Client: The target is a response regulator receiver domain-containing protein from Methylobacteriaceae.

Target sequence: MDQPAPPAPRSDVRPDGTNDPRVLALVVESEAVLRIATADLLAEAGFEVLEAWSAPTATRQIELHTGLRLAIVDADLAGPQGRFVLAQEIAARRPDLSLIVLSAGLSPEPGDLPEQARFAQKPLSAALAREAWERIAR

Starting nanobody, numbered sequentially: QLQLVESGGGLVQAGGSLRLSCTASGSDVKEGWFRQGPGKEREFVAYIYYQHQVMYYADSVKGRFTISRDNAKNTLYLQMNSLKSEDTAVYYCIAVVGLITMTRVWGKGTRVTVSS

Predicted structure:
């Protein structure tokens, strides 16, 4: 009896069909299954995706990849008092970087988010990933 | 070595229901469901963060699918209701060991076919 094959690797063909240098996005998420799911949506939209699972690993990716255009940041990464600290630090370091802050928790209060950031509930939607691609990839 | 065994797939009419199971042989791991339809990329379906009892679903399955876990049996479930032809796929459970290394173990998959 034949067993189903494991899931195929993602296609190398980009959704827009181009061979141009890839547009970089960073996913910062401590929960590995959610990180994979978020990365898959961004890759389907057209991004080349970098991953981080903690604030130090996110900071390293940002420092190593000056061409980064988008970061998806998990507000739930830190405890309740630190939900937006990483996003604020990233915005201060890279005010040109598009930010989406994801959480399973309550919407932010005024002033919680950096001015450049957008808030959304987990999990990342395909629609939001495509919207981000359309705004950033030129 | 961690191994995952899915079961519960089969042929079902649209509007019907199936319950998938994933049993791990080994240690406690973080687990979720993905699927891959014919000619399509793999797709996230559902995830449960059992330490916090938080569940995440893909938009395409919200309200129809329910993920749950029986810790005593070390078994992950996916209850699939109101099935549509678009749900036809091989369903995989995944286990991830080590948050830093993100070592991924996939099950062999269980086929679900939804006929009209």
């Amino acid at each position: 009896m034949d067993q189903p094959a494991p899931p195929a690797p993602r296609s190398d063909v980009r959704p827009d069909g181009t061979n141009d240098p890839r547009v970089l996005a960073l996913v910062v998420e401590s929960e590995a299954v959610l990180r994979i799911a978020t990365a898959d949506l961004l890759a389907e939209a057209g991004f080349e995706v970098l991953e981080a699972w903690s604030a130090p690993t996110a900071t390293r990716q940002i420092e190593l990849h000056t061409g980064l255009r988008l970061a998806i940041v998990d507000a739930d990464l830190a405890g309740p008092q630190g939900r937006f600290v990483l996003a604020q630090e990233i915005a201060a370091r890279r005010p040109d970087l598009s930010l989406i802050v994801l959480s399973a928790g309550l919407s932010p209060e005024p002033g919680d988010l950096p001015e450049q950031a957008r808030f959304a509930q987990k999990p990342l939607s395909a629609a939001l990933a495509r919207e981000a691609w359309e705004r950033i990839a030129r | 070595q961690l191994q995952l065994v899915e079961s519960g797939g089969g042929l079902v009419q649209a509007g019907g229901s199936l319950r998938l199971s994933c049993t791990a042989s080994g240690s406690d791991v973080k687990e979720g469901w993905f699927r891959q339809g014919p000619g399509k990329e793999r797709e996230f379906v559902a995830y449960i963060y059992y330490q916090h009892q938080v569940m995440y679903y893909a938009d395409s399955v919200k309200g129809r699918f329910t993920i749950s876990r029986d810790n005593a049996k070390n078994t992950l479930y996916l209850q699939m209701n109101s099935l549509k032809s678009e749900d036809t796929a091989v369903y995989y459970c995944i286990a991830v060991v080590g948050l830093i290394t993100m070592t991924r173990v996939w099950g062999k998959g269980t086929r679900v076919t939804v006929s009209s």

Consultant: Every structure and outcome here is predicted, and none rests on a binding measurement.

Client: With the starting binder as the template, what does Y56W do? Its Y56 rests against target L34 and K122.

Consultant: Predicted binding is reduced. No reliable pose emerges, but tryptophan may be too bulky for this spot.

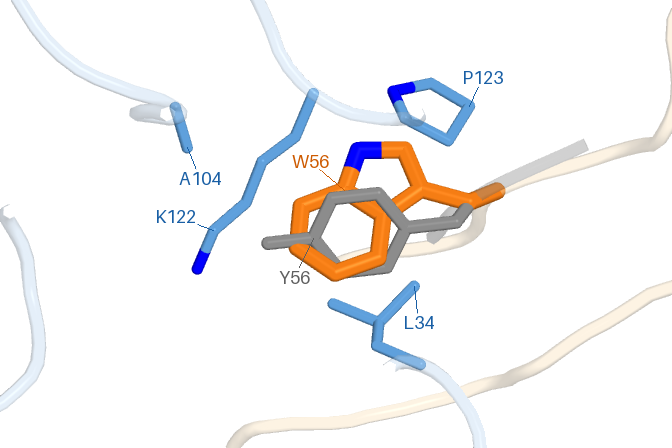
Y56W near target L34 and K122, with the old side chain gray, the new one orange and target residues blue. In every panel, a dashed line is a polar contact in that particular model; some don't hold up in repeat predictions, and the text doesn't count them.

Client: What about Y47R+V96T? Binder Y47 hydrogen-bonds to target E31 and touches V33 and L34, while binder V96 meets target A32.

Consultant: This variant is expected to be a weaker binder. Its placement is uncertain. Arginine may cover the hydrophobic pair less well than tyrosine, though either edit could be responsible.

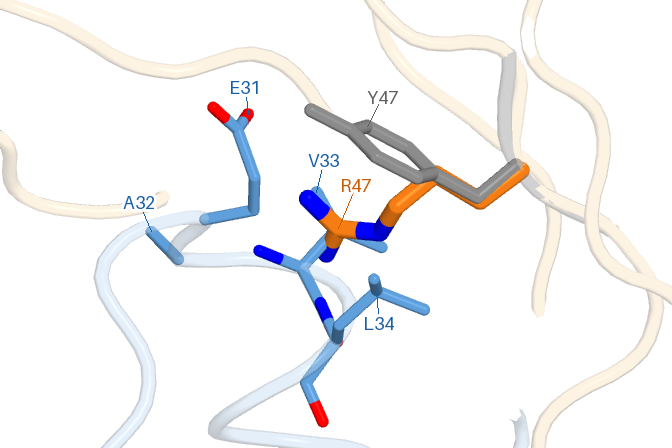
Y47R overlaid on the earlier pose, beside target E31, V33 and L34.

Client: And Y56R, replacing the tyrosine against target L34 and K122?

Consultant: The predicted effect is negative. There is no dependable pose, but a positive charge plausibly sits poorly beside a leucine and a lysine.

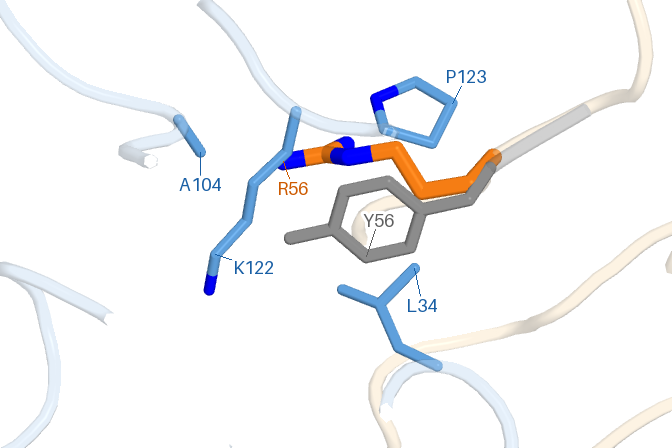
Y56R with target L34, A104, K122 and P123.

Client: G32A changes a binder glycine that only grazes target V33. What happens?

Consultant: The variant is predicted to bind more weakly. Its position is unresolved. Even a methyl group might crowd the interface, or the binder may need glycine's backbone freedom.

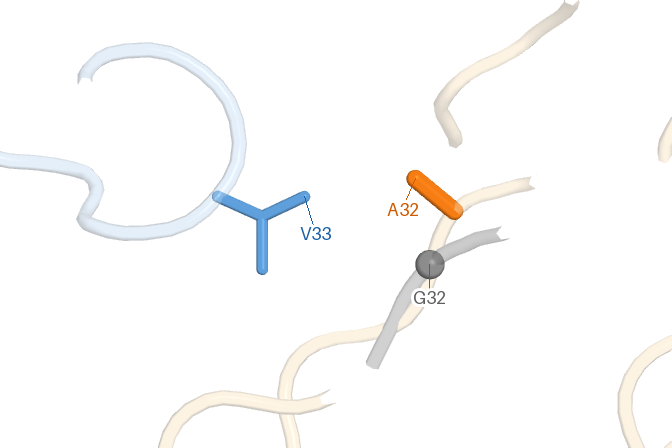
G32A beside target V33.

Client: How does D28Y fare? Binder D28 has no consistent contact with the target.

Consultant: Predicted binding is reduced. With no trustworthy pose and no contact to lose, the interface offers no explanation.

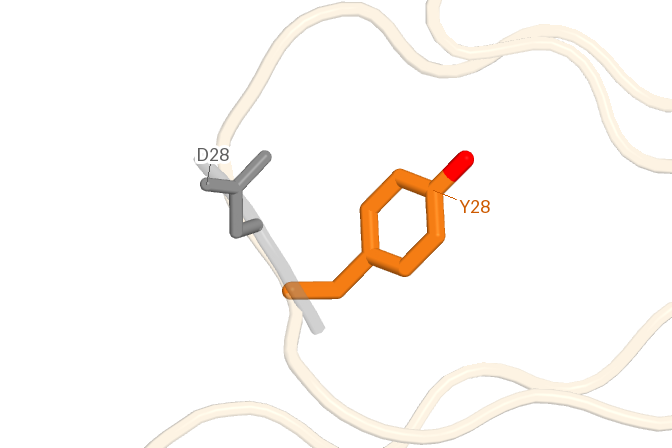
D28Y overlaid on the earlier pose, with no target residue close enough to draw.

Client: Consider Y49R+V96W. Binder Y49 lies against target E31, and binder V96 against target A32.

Consultant: That is expected to be a weaker binder. It finds no clear docking position. Arginine could in principle pair with the glutamate, while tryptophan may overfill valine's space, but their effects cannot be separated.

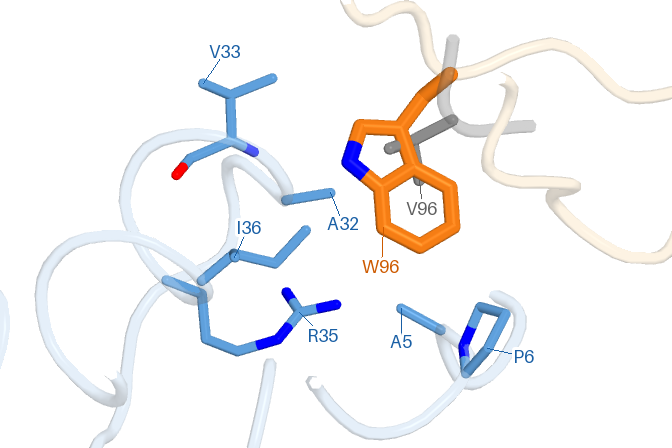
V96W near target A32, V33, R35 and I36.

Client: What of Y47V+I94P? Binder Y47 hydrogen-bonds to target E31 and covers V33 and L34; binder I94 just brushes target V33 and I36.

Consultant: Predicted binding is essentially unchanged, so the template stays. Binder V47 keeps only target V33, and binder K30 stops packing against target E31. Meanwhile, binder P94 meets target I36, binder M102 reaches target W53, and binder E41 forms a salt bridge with target R10. The gains may offset the losses.

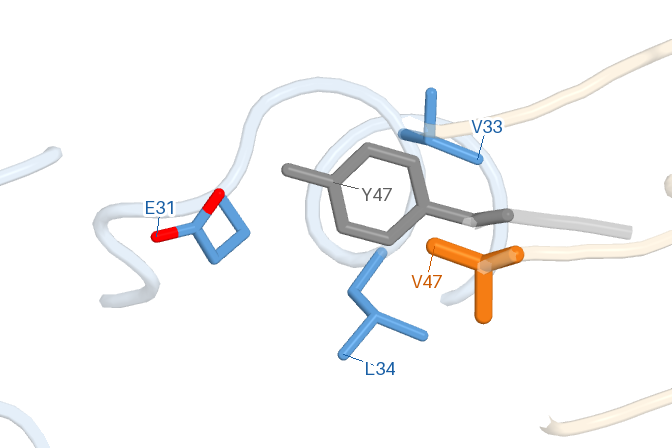
Y47V with target E31, V33 and L34.

Client: And G32Y+L99F? Binder G32 skims target V33, while binder L99 has no regular partner.

Consultant: Together, their predicted effect is negative. The pose is uncertain. As with G32A, limited room at binder position 32 is a possible cause, though L99F may contribute.

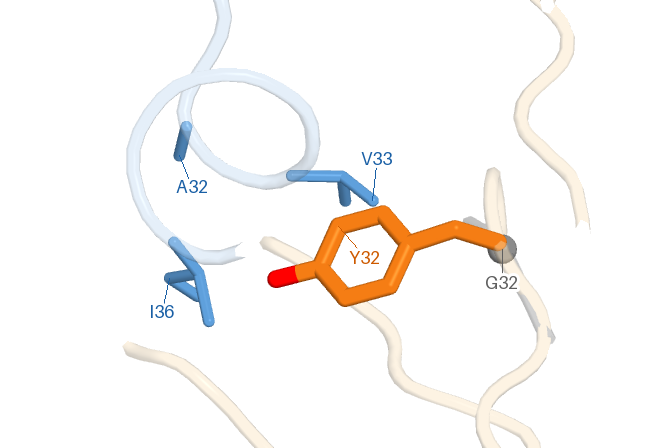
G32Y overlaid on the earlier pose, near target A32, V33 and I36.

Client: R104P replaces a binder arginine that touches target I36 and forms a salt bridge with target E51. How does it compare?

Consultant: It is predicted to bind far more tightly and becomes the template. Binder P104 takes over the contact with target A32 from binder V96. Binder I94 now presses on target V33, and binder W106 on target P6. A compact, rigid proline may let these nonpolar surfaces settle together, outweighing the lost salt bridge.

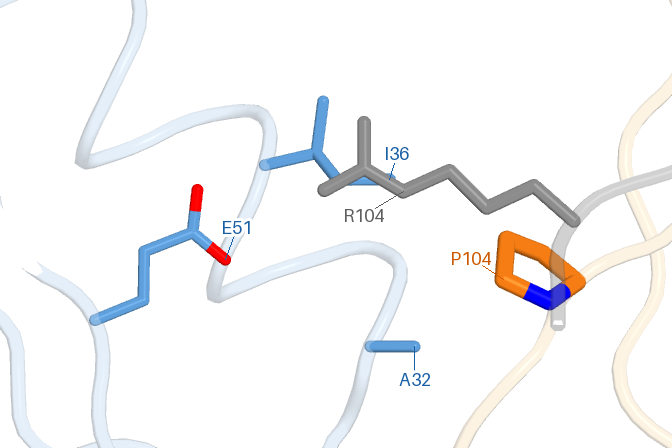
R104P with target A32, I36 and E51.

Client: On that template, what does Y47R+Y56M do? Binder Y47 hydrogen-bonds to target E31 and contacts V33 and L34; binder Y56 touches target L34, K122 and P123.

Consultant: Predicted binding is greatly reduced. No convincing pose remains. Removing both rings around target L34 may undermine the packing there, although neither edit can be blamed alone.

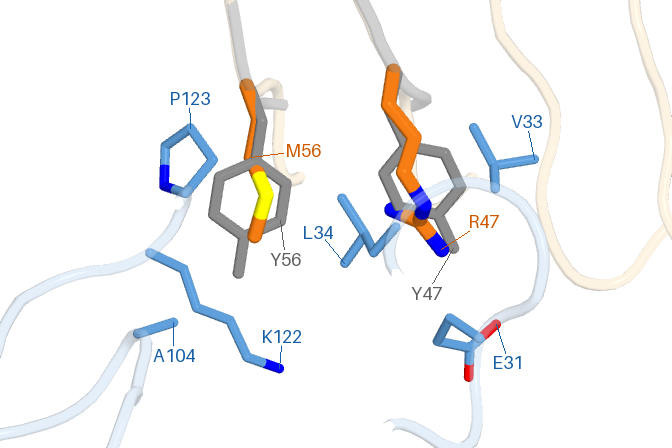
Y47R+Y56M overlaid on the earlier pose, near target E31, L34 and K122.

Client: What about K30F+Y56L? Binder K30 makes a salt bridge with target E31, and binder Y56 lies against target L34, K122 and P123.

Consultant: The pair is predicted to bind more weakly. Binder F30 makes no lasting contact, while binder L56 retains target L34 and K122. Binder Y47 gains packing on target E31, and the binder's own E31 touches target V33 but also approaches target E31. Trading a salt bridge for neighbouring negative charges could explain the decline.

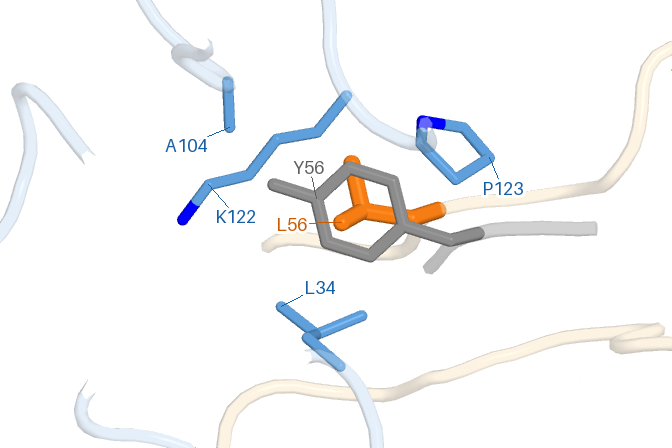
Y56L with target L34, A104, K122 and P123.

Client: And Y49L+V96D? In this template, binder Y49 has no stable contact, and binder V96 only grazes target A32 and V33.

Consultant: This is expected to be a much stronger binder, and both edits join the template. Binder L49 packs against target E31, binder D96 against target A32, and binder I100 gains target W53. The added packing may outweigh D96's unfavorable closeness to the negative target E31. Which edit drives the gain is unresolved.

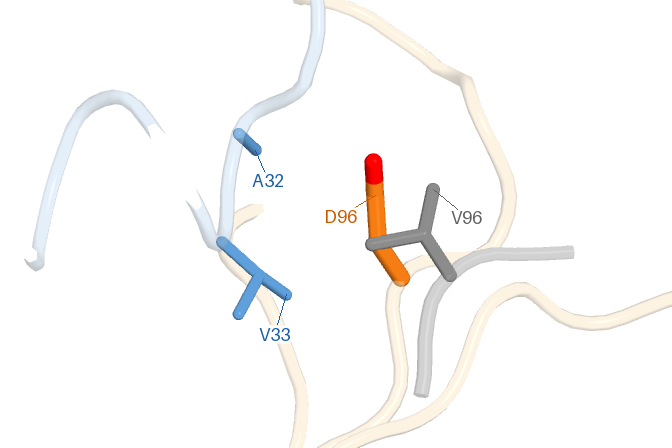
V96D beside target A32 and V33.

Client: How does I94L+I100L fare? Binder I94 contacts target V33, and binder I100 contacts target W53.

Consultant: The predicted effect is strongly negative. Binder L94 keeps target V33, but binder L100 loses target W53. That loss may dominate, since other changes look helpful: binder F34 and F44 gain target V33, binder R42 gains target P7, and binder D96 no longer sits near target E31. Side-chain shape could matter at either edited position.

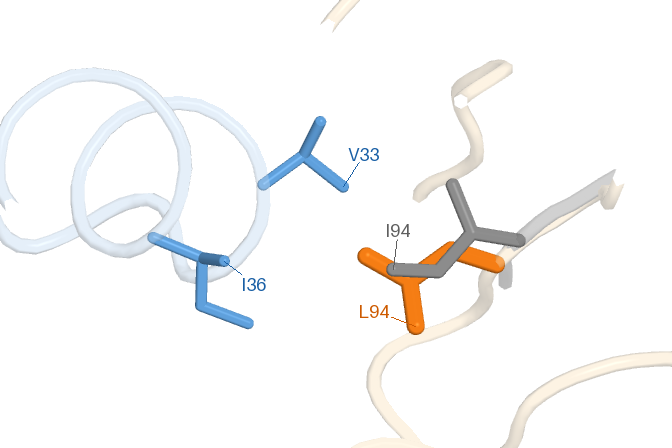
I94L near target V33 and I36.

Client: Consider Y47L+I100M. Binder Y47 packs against target E31, V33 and L34, hydrogen-bonding to the glutamate; binder I100 rests on target W53.

Consultant: Predicted binding is reduced. Binder L47 holds the hydrophobic pair but loses target E31, and binder M100 merely brushes target S30, R35 and W53. Either loss could account for it, despite binder R42 reaching target P7.

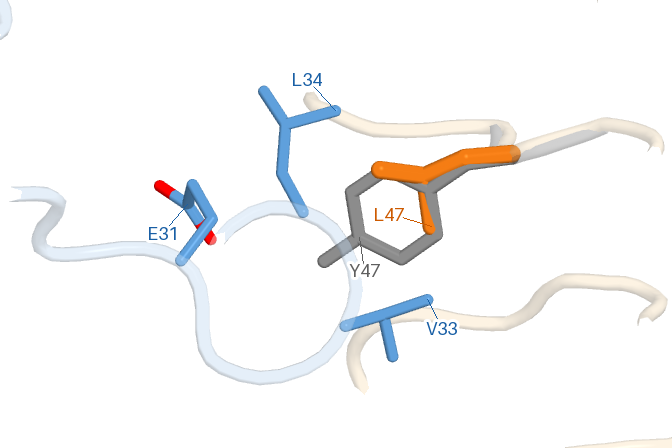
Y47L with target E31, V33 and L34.

Client: What does Y56L do alone? Binder Y56 now touches target L34, A104 and K122.

Consultant: Predicted binding is improved, and the edit enters the template. Binder L56 keeps target L34 and K122, binder R42 gains target P7, and binder D96 is no longer close to target E31. Leucine may supply enough packing while letting the binder sit more comfortably. This points to K30F as the liability in K30F+Y56L, though the templates differ.

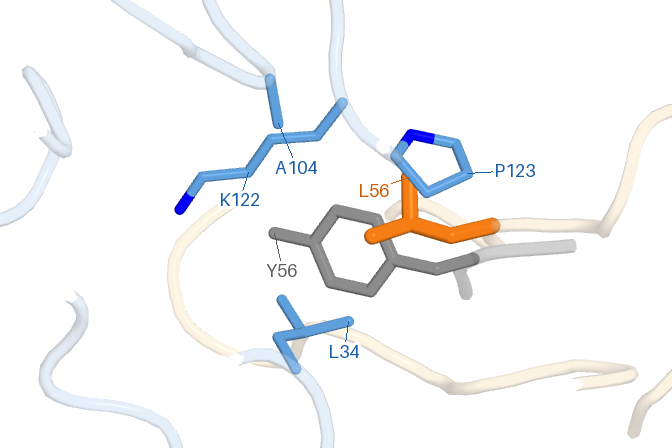
Y56L near target L34, A104, K122 and P123.

Client: And Y47F+I94F? Binder Y47 still hydrogen-bonds to target E31 and covers V33 and L34, while binder I94 meets target V33.

Consultant: The variant is predicted to bind far more weakly. It cannot be placed reliably. Phenylalanine lacks the hydrogen-bonding hydroxyl at binder position 47 and may be too large at 94; either could matter.

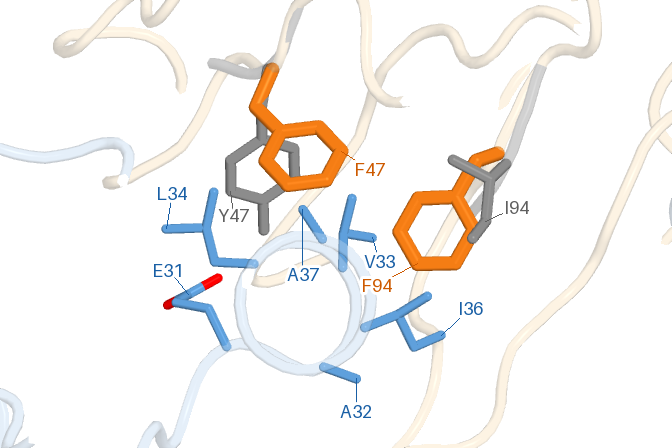
Y47F+I94F overlaid on the earlier pose, near target E31, V33, L34 and I36.

Client: Which design ranks highest overall?

Consultant: The one carrying Y49L+Y56L+V96D+R104P. It is expected to be a much stronger binder than the start, and its interface is predicted with confidence.

Its sequence: QLQLVESGGGLVQAGGSLRLSCTASGSDVKEGWFRQGPGKEREFVAYILYQHQVMLYADSVKGRFTISRDNAKNTLYLQMNSLKSEDTAVYYCIADVGLITMTPVWGKGTRVTVSS

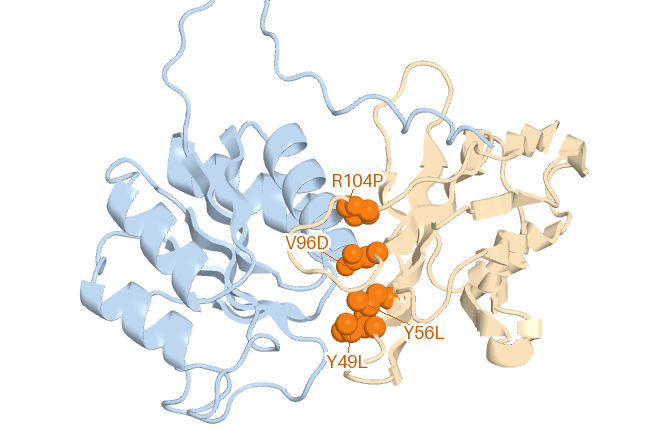
The final complex, with the target pale blue, the binder pale orange and side chains that differ from the start as orange spheres.

Client: So what does this target want from a binder?

Consultant: The predictions favor close, mostly nonpolar packing on the target helix bearing A32, V33, L34, I36 and A37, supplied by binder F34, F44, Y47, L56, I94 and P104. Proline at 104 and leucine at 56 have the clearest support, since each helps as a single edit. Binder L49 and D96 are supported only as a pair.

Polar contacts flank that patch: binder K30 and R42 form salt bridges with target E31 and D40 respectively, and binder Y47 hydrogen-bonds to target E31. Elsewhere, binder I100 packs against target W53, while the rings of binder Y92 and W106 meet the target's proline-rich loop around P7.

The predictions argue against enlarging binder G32, putting tyrosine at 28, or putting tryptophan or arginine at 56. They also favor keeping binder K30, Y47, I94 and I100, though more tentatively, since those are only changed in paired edits and Y47V+I94P is tolerated.